The surface this minibinder covers on N-(5'-phosphoribosyl)anthranilate isomerase from Aerococcaceae consists mostly of loops, which offer both hydrophobic and polar side chains, bordered by helices rich in aspartate.

Target sequence: MPKLKICGLKRPIDISYCNPLAIDYVGFIVDFPKSQRSITLDTLKQLSQEVDPKIQKVGVFVNYPLDRIADLLESGIIDIAQLHGQESPADISDLQNTTGKPIWKAFAISEASDLAKAKASPADQILLDYKEAGSGKSFNWELLEDFDRPFILAGGLNATNIQAAMTQVHPAGLDLSTGVENQGYKDPDKIKEIVRMVKNV

Starting binder, 73 residues: RFDPEELARKRERRARQEIIRKYYLIAAMQSGPDEDDLSNEDDPELYAALGAIKENDDLSLEEMEAKFKELLQ

The two are predicted to dock like this:
Amino acid sequence: MPKLKICGLKRPIDISYCNPLAIDYVGFIVDFPKSQRSITLDTLKQLSQEVDPKIQKVGVFVNYPLDRIADLLESGIIDIAQLHGQESPADISDLQNTTGKPIWKAFAISEASDLAKAKASPADQILLDYKEAGSGKSFNWELLEDFDRPFILAGGLNATNIQAAMTQVHPAGLDLSTGVENQGYKDPDKIKEIVRMVKNV
Amino acid sequence: RFDPEELARKRERRARQEIIRKYYLIAAMQSGPDEDDLSNEDDPELYAALGAIKENDDLSLEEMEAKFKELLQ
Repeated sequence: MPKLKICGLKRPIDISYCNPLAIDYVGFIVDFPKSQRSITLDTLKQLSQEVDPKIQKVGVFVNYPLDRIADLLESGIIDIAQLHGQESPADISDLQNTTGKPIWKAFAISEASDLAKAKASPADQILLDYKEAGSGKSFNWELLEDFDRPFILAGGLNATNIQAAMTQVHPAGLDLSTGVENQGYKDPDKIKEIVRMVKNV
Repeated sequence: RFDPEELARKRERRARQEIIRKYYLIAAMQSGPDEDDLSNEDDPELYAALGAIKENDDLSLEEMEAKFKELLQ
């Protein structure tokens, strides 16, 4: 049974939708203006306090200063850091050594050659953001069937494709953002539906 | 007691990270805001050029920033 991550939480009500459910991780995108789901550091600090202790908090960063990431991990505002930019293997190792906390790395996958860096990564968990024809579209996961390192699958996951992803790819976890939204906001009924499908409840 | 050489290395690492963050964000924003894409590299030639600058250990921070500016103007 894969782990389940709901990413891009930006409002207190989003957290209230997740808290009663069998969700393993929630994700917060921090200070990245390209993303419509990005929140400020001050908002992160406020929202972090509302997350149920059974759910691990993932800070999602794109080329963010490593010392600030370390501070957030050491203070317990986040439990895990997900590096989603051009952070190097040395950056990952530095954070691991400084904090002793889990460091994840996301890899954009569009062809077979992209998988080598993911396989070799020193990260505690890798996330494969699989893209085929533009952002958020479902795709053929054939490239991932022979990939023999545990990973979280991301990229366009929703209720229409998540069972196929679980049976074809067997990921260690599943990461959803827009696939559980309605008009750019988290939808509580879509989140409940995904939890039922992933956790067999 | 603090170590002045260690502090200087930390300052330079932070300054490098800030330059990389700044220019990769400028590059990402050239395609406009995108609700679904944290790491979309729609222009492979641009991102290859950014990467070559980022990985060039012979560049000072000032030289690296100048090359990023030239590439993205």

All structures and outcomes in this ranked series come from computation, not experiment. Each candidate is compared with the parent sequence, the best design up to that point.

## L25G and K54R

Binder L25, in helix 1, rests against target F32 and P33, while K54, in helix 2, hydrogen-bonds to the backbone of target Q86. What do L25G and K54R do?

The candidate comes out far behind in the prediction, with no reliable placement. Glycine probably sacrifices hydrophobic contact and helix stability, though K54R may contribute.

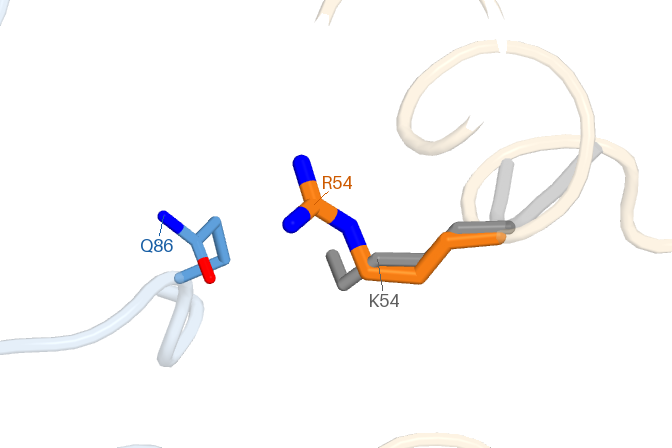
K54R near target Q86, with the old side chain gray, the new orange and the target blue. Dashes in these pictures mark polar contacts in a single prediction; the text counts only contacts that most of the models share.

## Q17V, S31D and G32E

Binder Q17 hydrogen-bonds to the backbone of target L66; in the binder's loop, S31 hydrogen-bonds to target K34 and G32 grazes it. How do Q17V, S31D and G32E fare?

The calculation disfavors them. Valine meets target P65, but both hydrogen bonds disappear, a plausible cause.

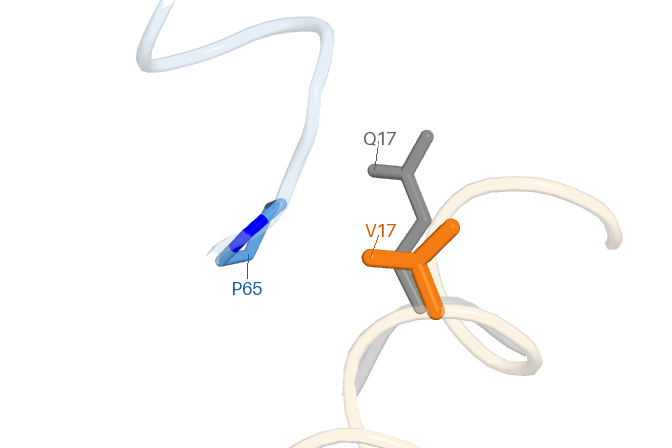
Q17V beside target P65, with the old binder superimposed.

## R14D, P33R and D37K

Binder R14 forms a salt bridge with target D67, binder P33 has no lasting contact, and D37 brushes target K34. What follows from R14D, P33R and D37K?

The modelled interface deteriorates sharply, leaving no dependable pose. Both charge reversals could repel their former partners.

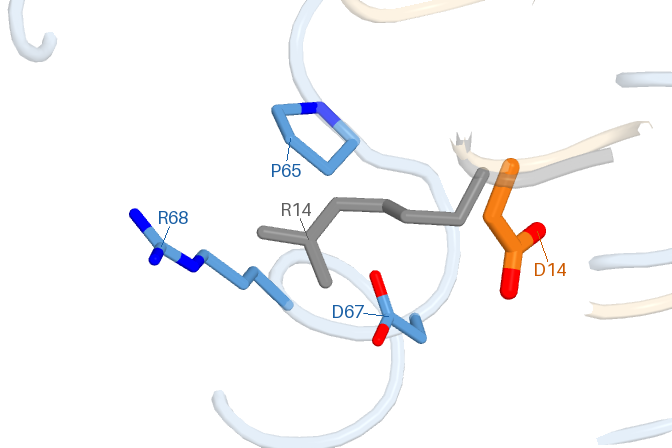
R14D on the parent's pose, with target P65, D67 and R68.

## R13K, L38K and E41Q

Binder R13 skims target D94, L38 nestles against target I29, F32 and H84, and E41 hydrogen-bonds to target Q86. Where do R13K, L38K and E41Q leave the design?

They are computed to be very unfavorable, and docking becomes uncertain. A charge in leucine's largely hydrophobic site is the likeliest culprit, though it is not tested alone.

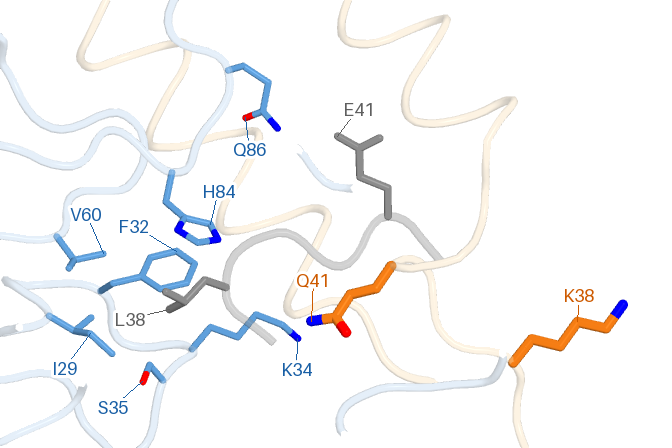
L38K and E41Q on the parent's pose, with target I29, F32, K34, S35, V60, H84 and Q86.

## Q17F

Binder Q17, in helix 1, lies against target L66 and bonds to its backbone. What happens when Q17F puts a ring there?

The swap is predicted to be tolerated, without displacing the parent sequence. Phenylalanine spreads across target P65, L66 and D67, perhaps offsetting the lost hydrogen bond.

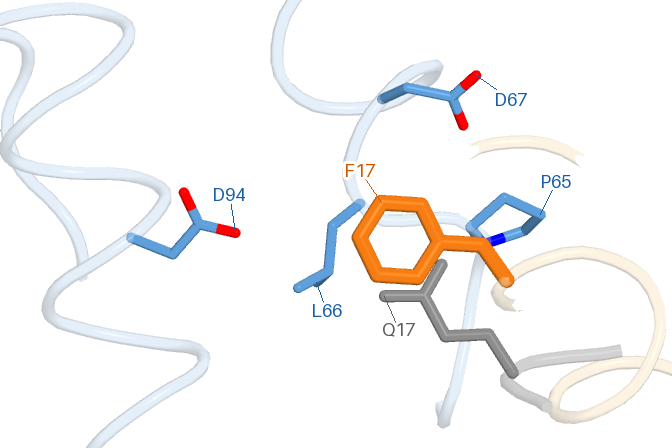
Q17F with target P65, L66, D67 and D94.

## D37T

Binder D37, in the loop, only brushes target K34. Does removing its charge with D37T matter?

The modelled interface improves, and this becomes the parent sequence. Threonine lightly touches target F32, K34 and K131, while binder R13 gains a salt bridge to target D91 and contact with D94. The benefit may therefore be indirect.

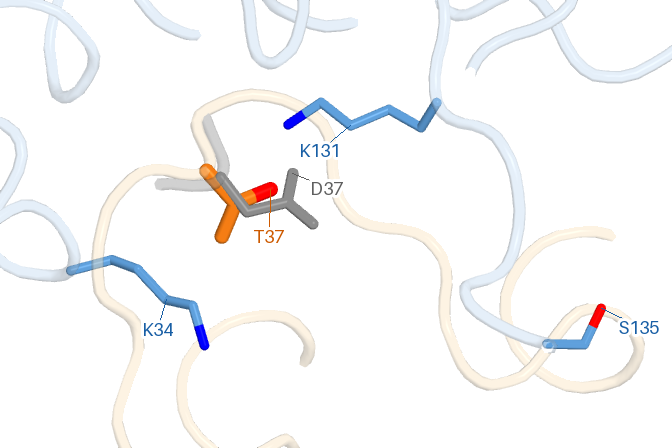
D37T with target K34, K131 and S135.

## R21A and E41D

Binder R21, in helix 1, lies on target N63 and Y64 and hydrogen-bonds to the backbone of target D31; E41 now just grazes target Q86. What comes of shortening both through R21A and E41D?

The pair is strongly disfavored by the calculation, which finds no trustworthy arrangement. Lost reach may matter, but the two effects cannot be separated.

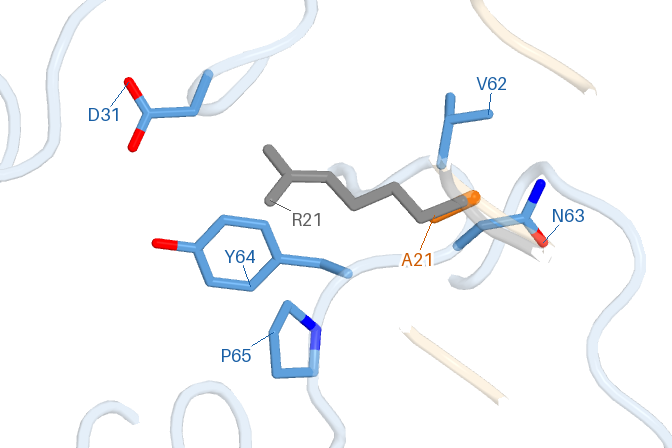
R21A on the parent's pose, with target D31, V62, N63, Y64 and P65.

## R21E and K54A

Binder R21 and K54 hydrogen-bond to the target backbone at D31 and Q86. How does the design respond to R21E and K54A?

It falls far behind in the prediction and has no settled pose. Neither replacement side chain can donate those bonds, and added negative charge may suit this acidic region poorly.

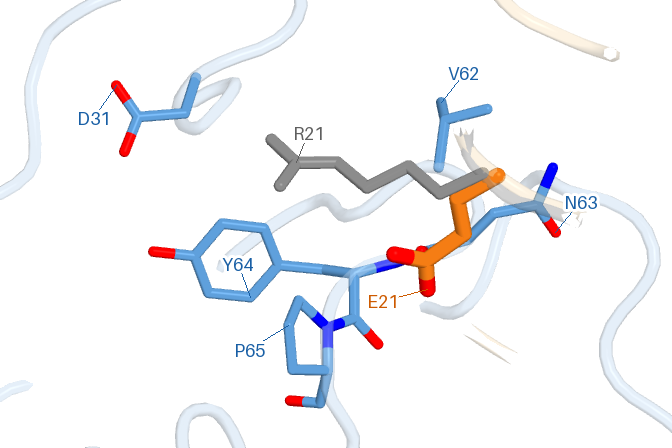
R21E on the parent's pose, with target D31, V62, N63, Y64 and P65.

## R21Q, G32D and N40V

Binder R21 reaches target D31, N63 and Y64, the backbone of G32 now bonds to target K34, and N40 has no steady partner. What do R21Q, G32D and N40V bring?

Together they are predicted to be advantageous, and all are carried forward. The binder shifts: Q21 lies along target N63, Y64 and P65, R13 trades its salt bridges with target D91 and D94 for D67, and R14 pairs with target D71. This reseating of helix 1 may explain the gain.

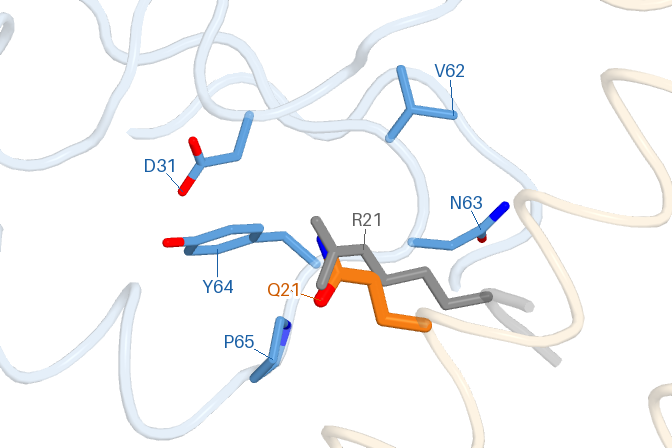
R21Q with target D31, V62, N63, Y64 and P65.

## T37D

Binder T37 lightly touches target F32, K34 and K131. What does restoring aspartate with T37D do in this pose?

The prediction is about level, so the parent sequence stays. Aspartate hydrogen-bonds to target S35 and the Q36 backbone and pairs with target R37. Binder D36, however, releases Q36 and R37, so the changes seem to cancel.

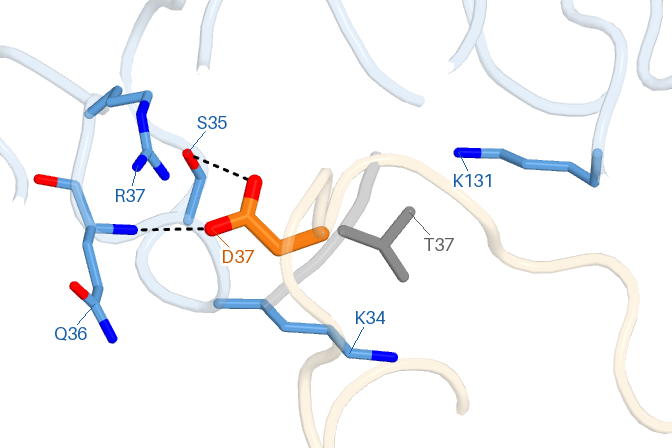
T37D with target K34, S35, Q36, R37 and K131.

## Q17K

Binder Q17 now covers target P65, L66 and D67, hydrogen-bonding to the last two. How does Q17K compare?

It is predicted to be severely damaging, with no convincing placement. Lysine might pair with target D67, but presumably reproduces neither the amide's hydrogen bonds nor phenylalanine's broad packing.

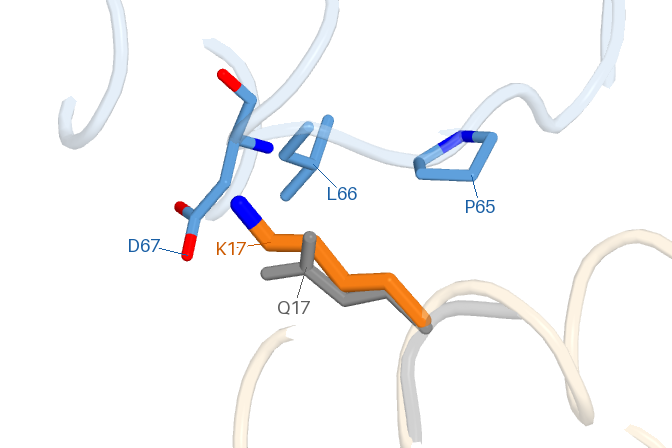
Q17K on the parent's pose, with target P65, L66 and D67.

## D36E, V40L and E55A

Binder D36 bonds to the backbone of target Q36 and pairs with R37, binder V40 grazes target Q86, and E55 sits near the like-charged target D91. What results from D36E, V40L and E55A?

The modelled interface deteriorates greatly. E36 merely skims target S35 and R37, and the other two make no lasting contact. Glutamate may be too long for aspartate's niche.

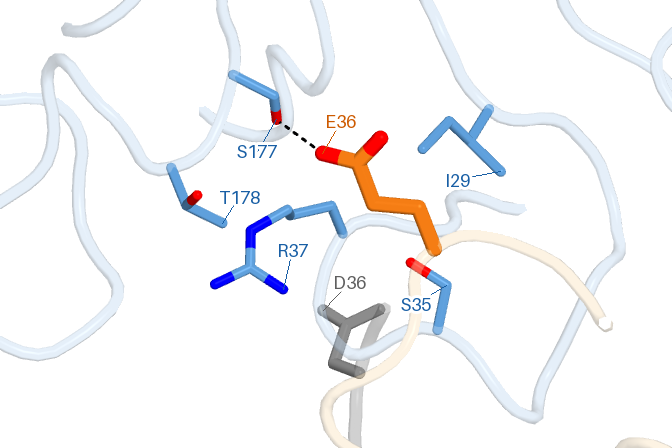
D36E with target I29, S35, R37, S177 and T178, with the old binder superimposed.

## A28G, V40D and Y47R

The backbone of binder A28 bonds to target K34, while Y47, in helix 2, leans on target Q86 and V40 brushes it. How are A28G, V40D and Y47R received?

The calculation strongly disfavors them and cannot place the binder confidently. A loosened helix 1 or lost aromatic packing could be responsible.

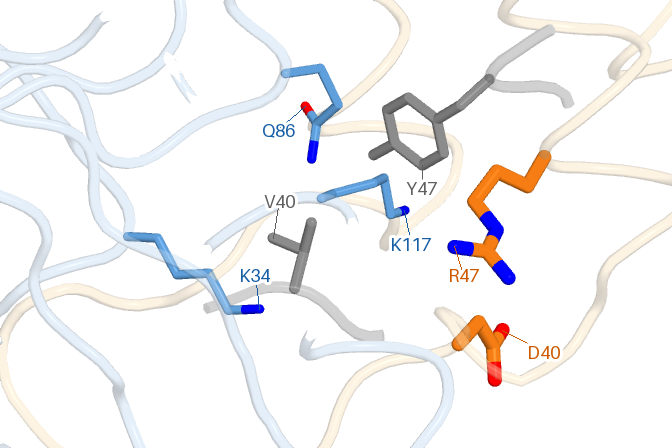
Y47R and V40D with target K34, Q86 and K117.

## T37D and V40N

Binder T37 skims target F32, K34 and K131, and V40 skims target Q86. What if T37D and V40N restore both starting residues?

The pair is predicted to be tolerated but is not kept. D37 finds no steady partner here, and N40 just reaches target K34, suggesting that neither position is an anchor.

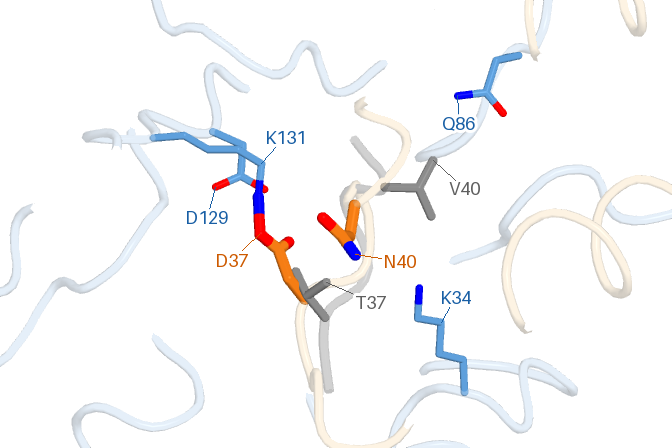
T37D and V40N with target K34, Q86, D129 and K131.

## Q21A and T37D

Binder Q21 lies along target N63, Y64 and P65, and T37 grazes target F32, K34 and K131. What is the effect of Q21A with T37D?

This candidate comes out ahead in the prediction and becomes the parent sequence. Alanine sits against target Y64 and P65, and D37 engages target S35 and R37. Since T37D alone changes little, Q21A probably tips the balance, perhaps by fitting the shifted helix better. Its earlier setback may reflect E41D or the different parent.

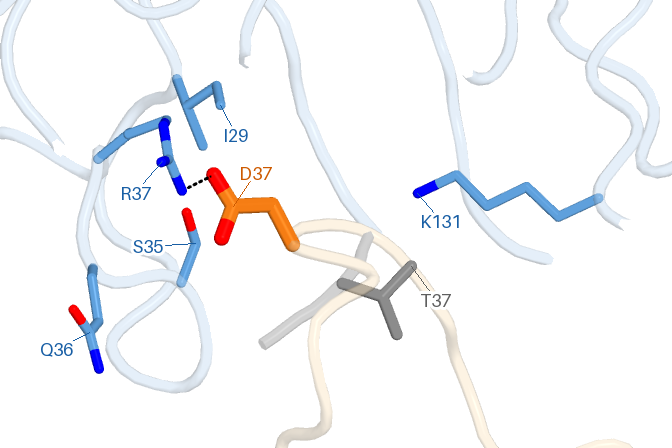
T37D with target I29, S35, Q36, R37 and K131.

## Q17N, L25F and S31A

Binder Q17 bonds to target L66 and D67, L25 covers target F32 and P33, and S31 bonds to target K34. Where do Q17N, L25F and S31A lead?

They are computed to be highly unfavorable, with no clear pose. A shorter amide, a bulkier hydrophobe and a missing hydroxyl could each spoil the fit.

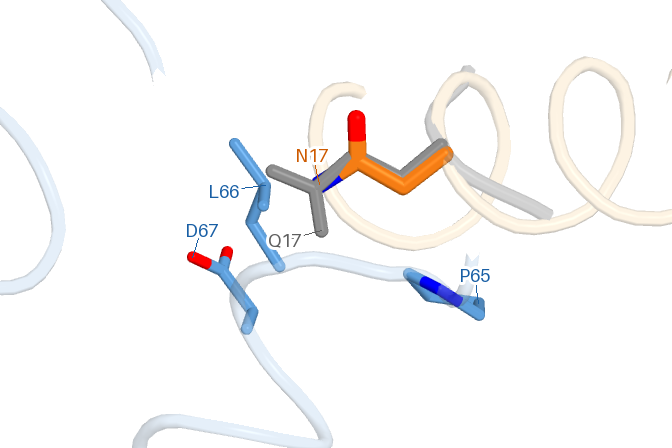
Q17N on the parent's pose, with target P65, L66 and D67.

## A28T, D36E and L38K

Binder A28 meets target F32 and K34, D36 now lies near target D129, and L38 rests on target I29, F32 and H84. What do A28T, D36E and L38K yield?

The candidate lands far behind in the prediction, its placement unresolved. Burying lysine is again a plausible cause, although the other swaps add bulk and may share the blame.

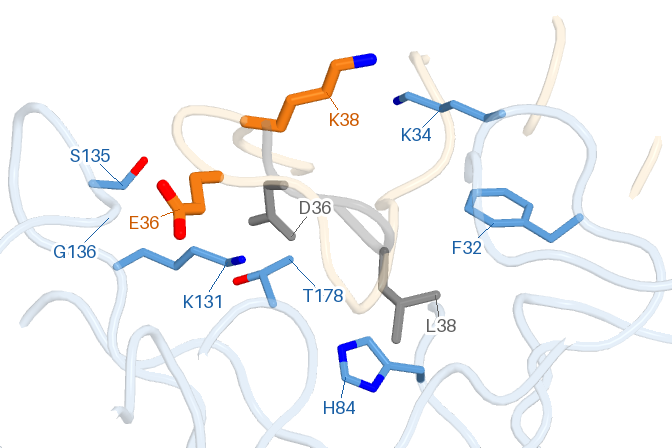
D36E and L38K with target F32, K34, H84, K131, S135, G136 and T178.

## What the target wants

The best design is the Q21A and T37D candidate, far ahead of the start in the prediction and confidently modelled. Its net swaps are R21A, G32D and N40V.

Final sequence: RFDPEELARKRERRARQEIIAKYYLIAAMQSDPDEDDLSVEDDPELYAALGAIKENDDLSLEEMEAKFKELLQ

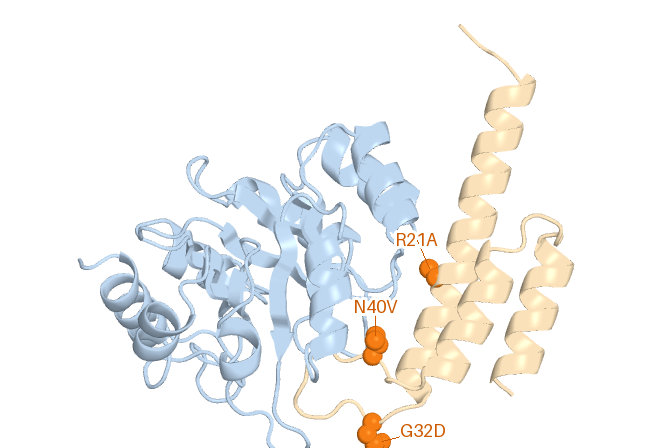
The final complex, with the target pale blue, the binder pale orange and side chains differing from the start as orange spheres.

The predictions favor leucines at binder positions 25 and 38 around target F32, and glutamine at 17 bonding to target L66 and D67, although phenylalanine is tolerated there in the earlier pose. They favor arginines at 13 and 14 facing target D67, D71 and D94, and, alongside binder D32 and V40, a small alanine at 21. Binder A28 and S31 hold target K34, Y47 covers target Q86, and K54 pairs with target D91, while position 37 accepts threonine or aspartate.

They disfavor lysine at binder position 17. Less certainly, because these swaps come only in combinations, they disfavor lysine at 38, acids at 14 or 21, glutamate at 36, and size changes at 25 or 28.